A phenylalanine stands out from a helix near the C-terminus of PtsN, offering a binder a broad, oily ring beside the open edge of a β-sheet. PtsN, the PTS IIA-like nitrogen-regulatory protein of Gammaproteobacteria, was the target for this series of variants of a 67-residue minibinder. All structures and binding outcomes here were computed, and none was measured.

The target sequence: MNVPGGSKKRALEKVATVIADQVPELEMQDVFEKLVAREKLGSTGFGNGIAIPHCRLEGCSAPVSALLHLEAPIDYDAIDGAPVDLLFVLLVPEAATDAHLELLRQIASMLDRKEVRDRLRAATSNEALFQVVLDVQNEH

The starting binder: PAWVLYMDRDGDANILIGIPLEYFDEYLRARLRRRGEPDDPAAVERELRRMARRNGPAFAEHLERLR

Co-folded model of the target and the binder:
């Protein structure tokens, strides 16, 4: 039997590990701890199977995002009670500007569109996921 | 604003990383510095080509659209 929140914590740990590997100024443990701390203030489960984990980081000099599509949805204590299979992580500098806050709003708005969610969920490979995100970005 | 997007091909996760275009140059320099490598313009260009090889033609086309 899985402990509730164990899958959430494991997913956040995995994302933090990948981000820290790819973004050299960030430390995995710091990213992980800040994301968990943010979740303790209230779940970032947006609804419709979406979570938008986010936090401010002192070691972060520029916004960093990561999109994770989970093959098996996890219990995330989302606002609508639905399990989550799409995590969109946003890390911003501690001294975040209005432009950084706008990024969060833009991400939430994009993921609130059912057509976008359906396309992301239909992407069963990294290449397919990449192409969907590119197409969505380029539609403006 | 435009995001520079790329995949983590070295991992076994379906994770896509995004960096805003206006920050991408400094991001590449930070990667080089972390590895103890020079961060001059030629080195940045080599790092960009390395990323393009790892991420394939879709990434290369993405970069062309942003330039």
């Amino acid at each position: 039997m899985n402990v509730p929140g164990g899958s959430k914590k494991r997913a956040l740990e995995k994302v933090a590990t990948v981000i820290a590997d790819q973004v050299p100024e960030l430390e995995m443990q710091d990213v992980f701890e800040k994301l968990v701390a943010r979740e303790k203030l209230g779940s970032t489960g947006f609804g419709n199977g979406i979570a938008i984990p986010h936090c401010r980081l002192e070691g972060c000099s520029a916004p960093v995002s990561a999109l994770l599509h989970l093959e098996a949805p996890i219990d995330y204590d989302a606002i609508d009670g639905a399990p989550v299979d799409l995590l969109f992580v946003l890390l911003v500098p501690e001294a975040a500007t209005d432009a950084h806050l706008e990024l969060l709003r833009q991400i939430a708005s994009m993921l609130d569109r059912k057509e976008v969610r359906d396309r992301l969920r239909a992407a069963t490979s990294n290449e397919a996921l990449f192409q969907v995100v590119l197409d969505v970005q380029n539609e403006h | 604003p435009a995001w520079v997007l790329y995949m983590d091909r070295d991992g076994d996760a379906n994770i896509l990383i995004g960096i805003p275009l206006e920050y991408f140059d400094e991001y590449l320099r930070a990667r080089l510095r972390r590895r103890g490598e020079p961060d001059d313009p030629a080195a940045v260009e080599r790092e960009l080509r390395r990323m393009a090889r790892r991420n394939g033609p879709a990434f290369a086309e993405h970069l062309e659209r942003l330039r």

In the starting model, the binder's second strand extended the target's sheet, making backbone hydrogen bonds to PtsN's Ser65, Leu67 and His69. On one side, binder side chains gathered around that target phenylalanine, Phe130, and nearby Val133. On the other, they met the target's Val18, Gln22 and Pro24. Each variant was made from the best design so far, called the parent, and mutation names always refer to the binder.

The first variant combined W3L and M7W in the binder's first strand. Trp3 had rested on the target's Pro63, Ser65 and Leu103, with a backbone hydrogen bond to Gln137, while Met7 touched PtsN's Asn126, Glu127 and Phe130. Predicted binding was about the same, and the parent stayed. The leucine lay against the target's Phe130 and Val133, and the new tryptophan kept only Asn126. One hydrophobic patch may have substituted for another.

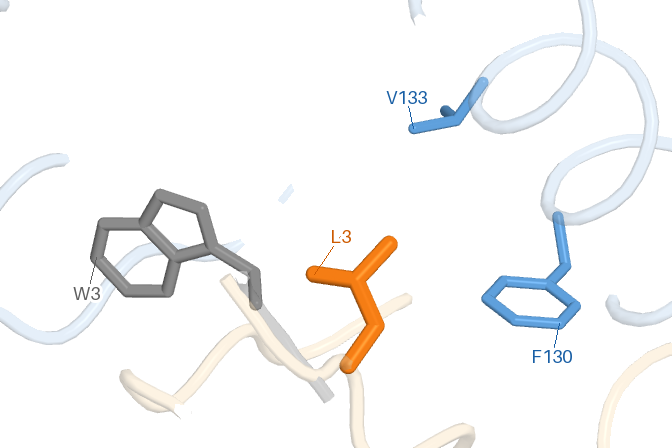
W3L near target Phe130 and Val133, with the old binder laid onto the new pose; in close-ups the old side chain is gray, the new one orange and target residues blue. Only one of the repeated predictions is pictured each time, with dashes for its possible hydrogen bonds; the discussion ignores those that don't recur across predictions.

P20F replaced a second-strand proline that sat against the target's Pro63. This variant was predicted to bind more weakly. It could not be placed reliably on the target, so any explanation is tentative, but a large aromatic ring may fit poorly where a compact proline had constrained the backbone.

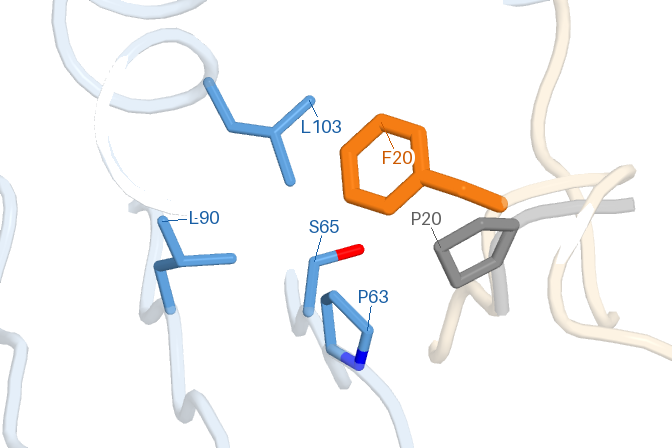
P20F with target Pro63, Ser65, Leu90 and Leu103.

Next came W3N and R54H, exchanging the tryptophan on the target's Pro63, Ser65 and Leu103 and a second-helix arginine that grazed its Gln22. Computed binding hardly moved, leaving the parent in place. Neither new residue held a lasting contact, but the binder's loop between the strands gained a salt bridge and backbone bond to PtsN's Glu71, plus a backbone bond to its Lys14. These may have offset the missing ring.

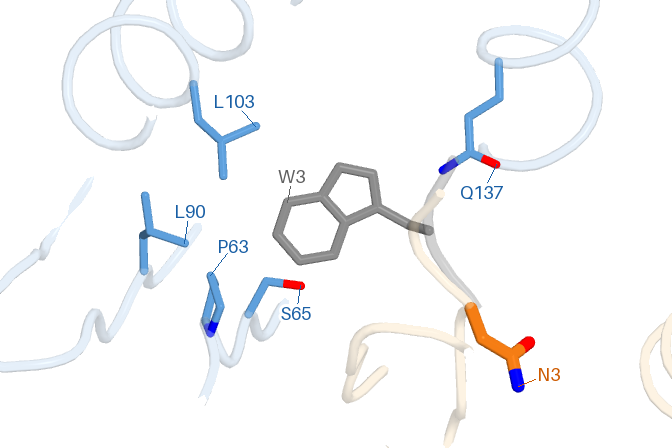
W3N with target Pro63, Ser65, Leu90, Leu103 and Gln137.

In that same loop, D8V changed an aspartate lying against the target's Val18. The variant was predicted to bind far more tightly and became the parent. The valine touched both Val18 and Gln22 of PtsN, while the binder's Tyr6 and Asn14 gained hydrogen bonds to target Gln22 and Asn126, respectively. Pressing a charge against a hydrophobic side chain costs it favorable contact with water, so a nonpolar residue probably suited this spot better.

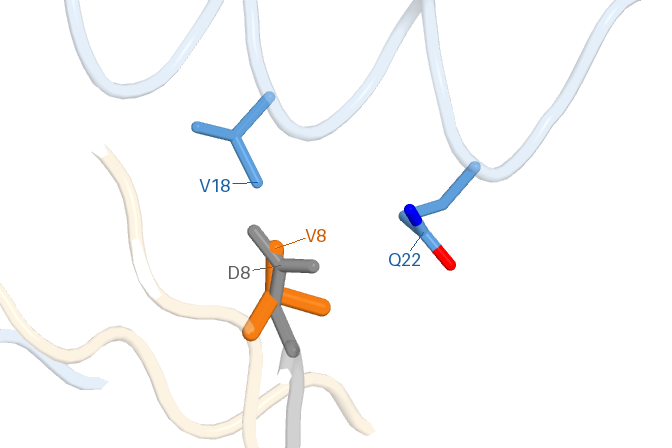
D8V beside target Val18 and Gln22.

L16V, R31L and P41E arrived together. In the pairing strand, Leu16 had touched the target's Leu67, Phe130 and Val133. Arg31, in the binder's first helix, had hydrogen-bonded to PtsN's Gln22 backbone and leaned on its Pro24, while Pro41 in the second helix had no regular partner. Modelled binding tightened, and all three were carried forward. The valine preserved the backbone pairing and met the target's Leu129, Phe130 and Val133, the leucine stayed on Pro24, and the glutamate remained off the interface. Compact nonpolar groups plausibly suited both patches, though no one mutation can take the credit.

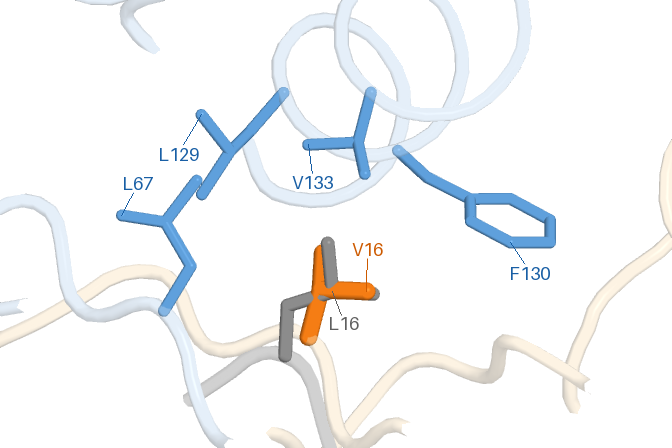
L16V among target Leu67, Leu129, Phe130 and Val133.

I17Q put an amide in the pairing strand, where isoleucine had contacted the target's Ala66. The prediction was for weaker binding. Glutamine reached both Ala66 and Gln22 of PtsN, but the binder's Tyr6 and Tyr23 lost hydrogen bonds to the target. A polar group may be hard to accommodate at this seam, even when it touches more residues.

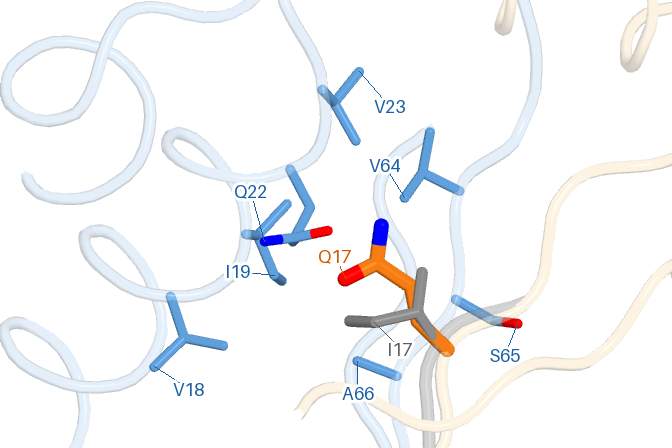
I17Q with target Gln22, Ala66 and their neighbors.

The next pair was N14G and A30E. The binder's Asn14 had paired with the backbone of target His69 and nestled against Ser125, Asn126 and Leu129, and Ala30 in the first helix had touched PtsN's Pro24. This design was predicted to bind much more weakly. Glycine made a backbone bond to target Asn126 but lost the His69 pairing, and the glutamate sat near the target's Glu25. A floppier strand and repulsion between like charges could both have contributed.

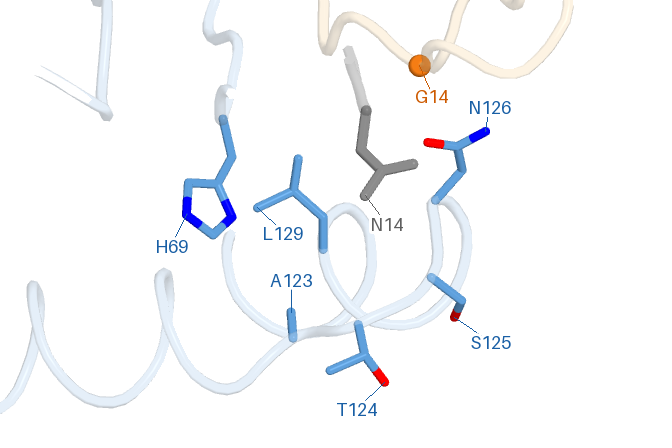
N14G with target His69, Ser125, Asn126 and Leu129.

Y6A, P20S and Y27G altered both strands and the first helix. The two tyrosines had hydrogen-bonded to the target's Gln22, with Tyr27 also covering its Val23 and Pro24, and the proline had met its Pro63. Predicted binding fell sharply, and no trustworthy arrangement of the complex emerged. Removing two rings and putting glycine in a helix might have undermined both interface and fold.

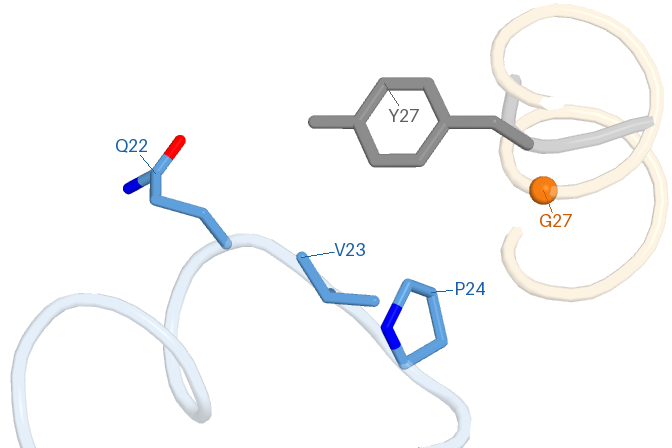
Y27G, laid onto the parent's pose, near target Gln22, Val23 and Pro24.

Another variant carried W3F, G18F and V44I. In this parent, Trp3 spanned the target's Pro63, Val64, Ser65, Leu90 and Leu103. The binder's Gly18 paired with the target's Ser65 backbone, and second-helix Val44 had no consistent contact. The combination was expected to bind far more weakly. Phe3 only brushed PtsN's Gln137, Phe18 kept the pairing while pressing on its Ser65, Phe88 and Val133, and Ile44 stayed uninvolved. A ring in place of glycine may have crowded the sheet junction just as the tryptophan's contacts disappeared.

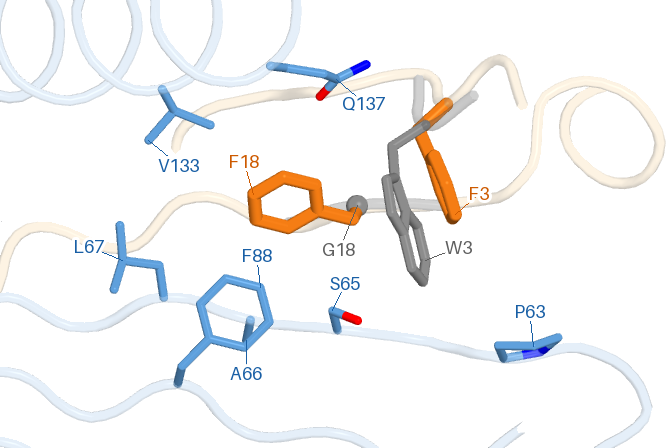
G18F and W3F with target Pro63, Ser65, Phe88, Val133 and Gln137.

A2R and Y6F changed an alanine near the binder's N-terminus, which had no stable partner, and the tyrosine bonded to target Gln22. The pair was predicted to bind more tightly, making this the new parent. Arginine skimmed PtsN's Gln137, and phenylalanine only lightly met its Gln22 and Phe130. The binder's Trp3 added packing against target Gln137, while Ile17 shifted from the target's Ala66 to Gln22. These small changes do not clearly explain the gain.

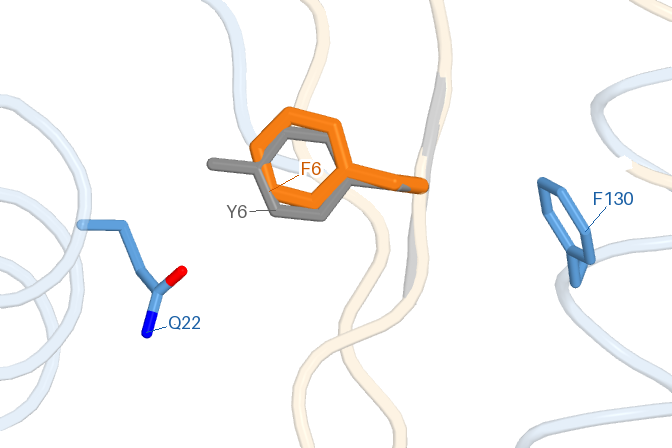
Y6F with target Gln22 and Phe130.

I17T and L31W replaced aliphatic residues resting on the target's Gln22 and Pro24, respectively. Binding was computed to be weaker. The tryptophan covered both of those target residues, but threonine made only glancing contacts, and the binder's Arg9 lost its salt bridge to target Glu127. As with I17Q, polarity at position 17 may have been costly, although the bulky tryptophan could share the blame.

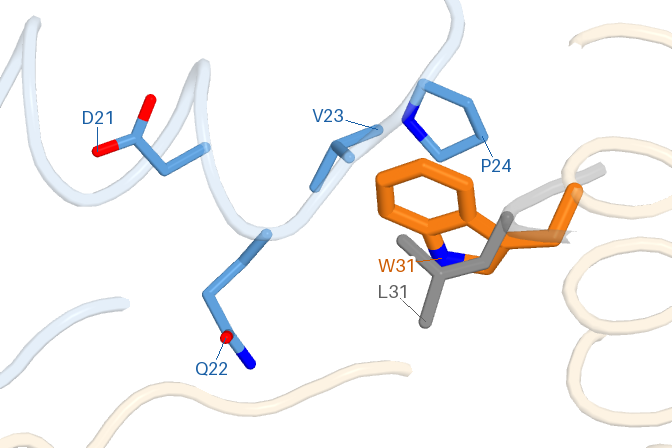
L31W beside target Asp21, Gln22, Val23 and Pro24.

Then came F6G, L31E and L66M. The binder's Phe6 had grazed target Gln22 and Phe130, Leu31 had sat on target Pro24, and third-helix Leu66 had just reached target Gln137. The variant was predicted to bind much more weakly, with no dependable bound structure to inspect. Glycine tends to destabilize strands, and glutamate is a poor match for a proline ring, so either could have mattered.

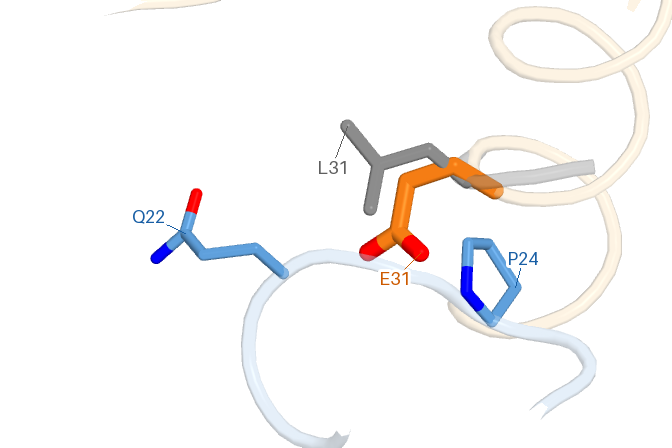
L31E, laid onto the parent's pose, near target Gln22 and Pro24.

M7N, I15Y and P20M all fell in the binder's strands. The methionine had touched PtsN's Asn126, Glu127 and Phe130, the isoleucine its Val18 and Leu68, and the proline its Pro63. Modelled affinity dropped steeply. Yet each replacement found partners: asparagine hydrogen-bonded to target Asn126, tyrosine added target Val15, and methionine kept Pro63. Nearby, the binder's Asp12 lost its backbone pairing with target Glu71, and Ala13 left target Leu70, suggesting that this end of the shared sheet had loosened.

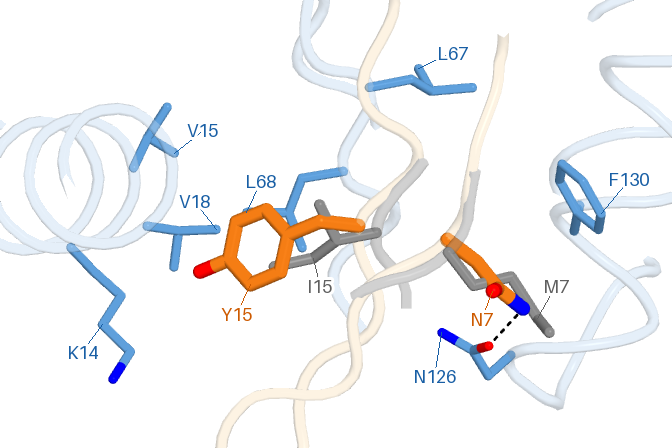
I15Y and M7N with target Val15, Val18, Leu68, Asn126 and Phe130.

W3T and Y27N swapped the tryptophan lying across the target's Pro63 and Leu103 patch and the tyrosine over its Val23 and Pro24. Far weaker binding was predicted. Threonine managed only a faint contact with target Gln137, while asparagine kept the bond to PtsN's Gln22 backbone and the contact with Val23 but no longer covered Pro24. Small polar groups probably could not replace the surface those rings had buried.

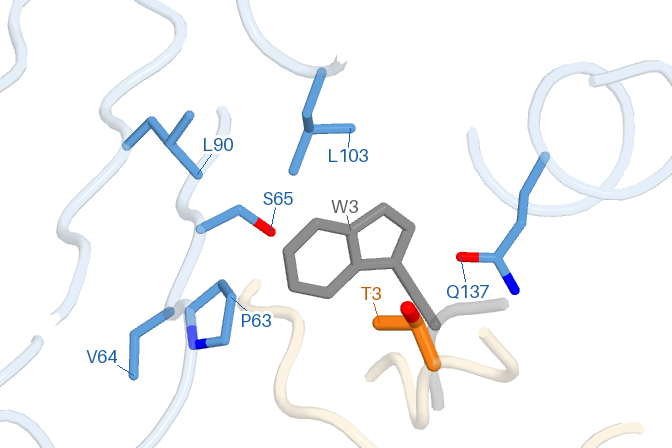
W3T with target Pro63, Val64, Ser65, Leu90, Leu103 and Gln137.

W3F appeared again, now with N55F and L66A. Beside the tryptophan's broad footprint, the binder's helical Asn55 and Leu66 had made only marginal contacts, with target Phe130 and Gln137 respectively. This variant was predicted to bind far more weakly. Phe3 retained just PtsN's Leu103 and the backbone bond to Gln137, and the other two replacements had no persistent contacts. The smaller ring may have cost packing, but position 3 had tolerated changes in the starting design, so effects on the binder's helices are also plausible.

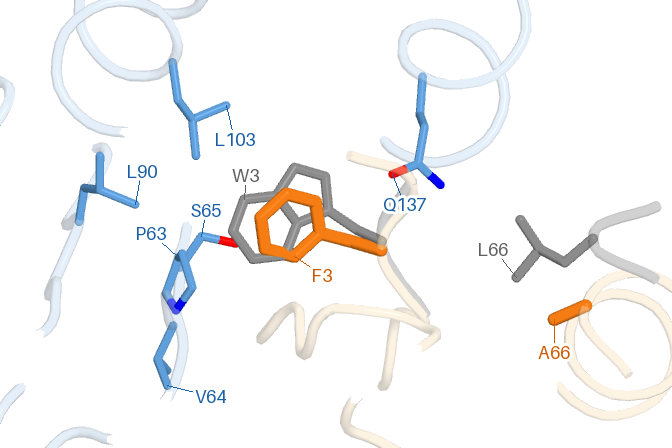
W3F and L66A with target Pro63, Leu90, Leu103 and Gln137.

F6W, I15Y and L31I changed the phenylalanine close to target Gln22 and Phe130, the isoleucine on target Val18 and Leu68, and the leucine on target Pro24. The result was weaker predicted binding. The new tryptophan hydrogen-bonded to PtsN's Gln22, tyrosine again added its Val15, and isoleucine held its Pro24. However, the binder's Trp3 came off target Leu90, and both Trp3 and Leu5 lost packing against target Gln137. The larger rings may have nudged the first strand out of place.

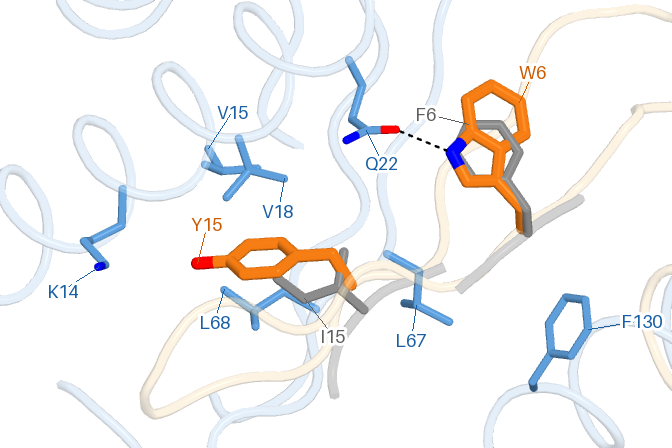
I15Y and F6W with target Val15, Val18, Gln22, Leu68 and Phe130.

L5P placed proline in the first strand, where leucine had touched the target's Val133, Leu134 and Gln137. Predicted binding was essentially unchanged, and the parent was kept. Proline lay against PtsN's Phe130, Val133 and Leu134, and the binder's His62 gained a hydrogen bond to target Gln137. Proline often disrupts strands, but here its nonpolar ring seems to have been an adequate substitute.

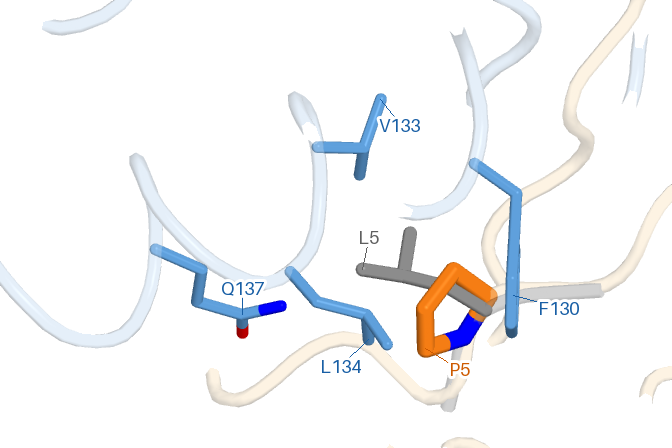
L5P beside target Phe130, Val133, Leu134 and Gln137.

The best design overall carried A2R, Y6F, D8V, L16V, R31L and P41E. It had a confidently modelled interface and was predicted to bind far more tightly than the start.

Its sequence: PRWVLFMVRDGDANIVIGIPLEYFDEYLRALLRRRGEPDDEAAVERELRRMARRNGPAFAEHLERLR

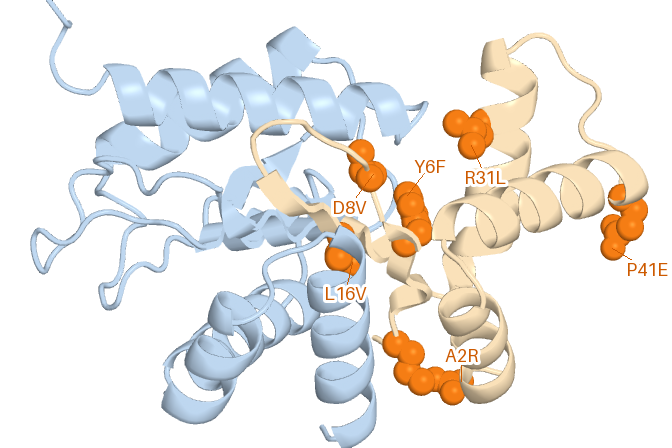
The whole final complex, with the target pale blue, the binder pale orange and side chains that differ from the start as orange spheres.

For this target, the predictions favored a binder that continued PtsN's sheet, pairing binder positions 12, 14, 16 and 18 with the target's Glu71, His69, Leu67 and Ser65. Modest hydrophobic side chains flanked that seam: Ile15 on target Val18 and Leu68, Val16 on target Phe130 and Val133, and Ile17 by target Gln22. The clearest single preference was for valine over aspartate at binder position 8. Farther out, the best model used Trp3 and Pro20 around PtsN's Pro63, Tyr27 and Leu31 over its Pro24, and Met7 and Phe59 on its Phe130, with loop charges complementing its Lys14 and Glu127.

The predictions argued against a polar residue at binder position 17 and phenylalanine at 20. Less certainly, because these mutations came in groups, they also disfavored aromatic rings at 15 and 18, glycine at 6, 14 or 27, and glutamate at 30 or 31. Position 3 was replaceable in the starting design, but every later variant lacking the tryptophan was predicted to bind much more weakly, so keeping it, along with the binder's Tyr27, looked the safer choice.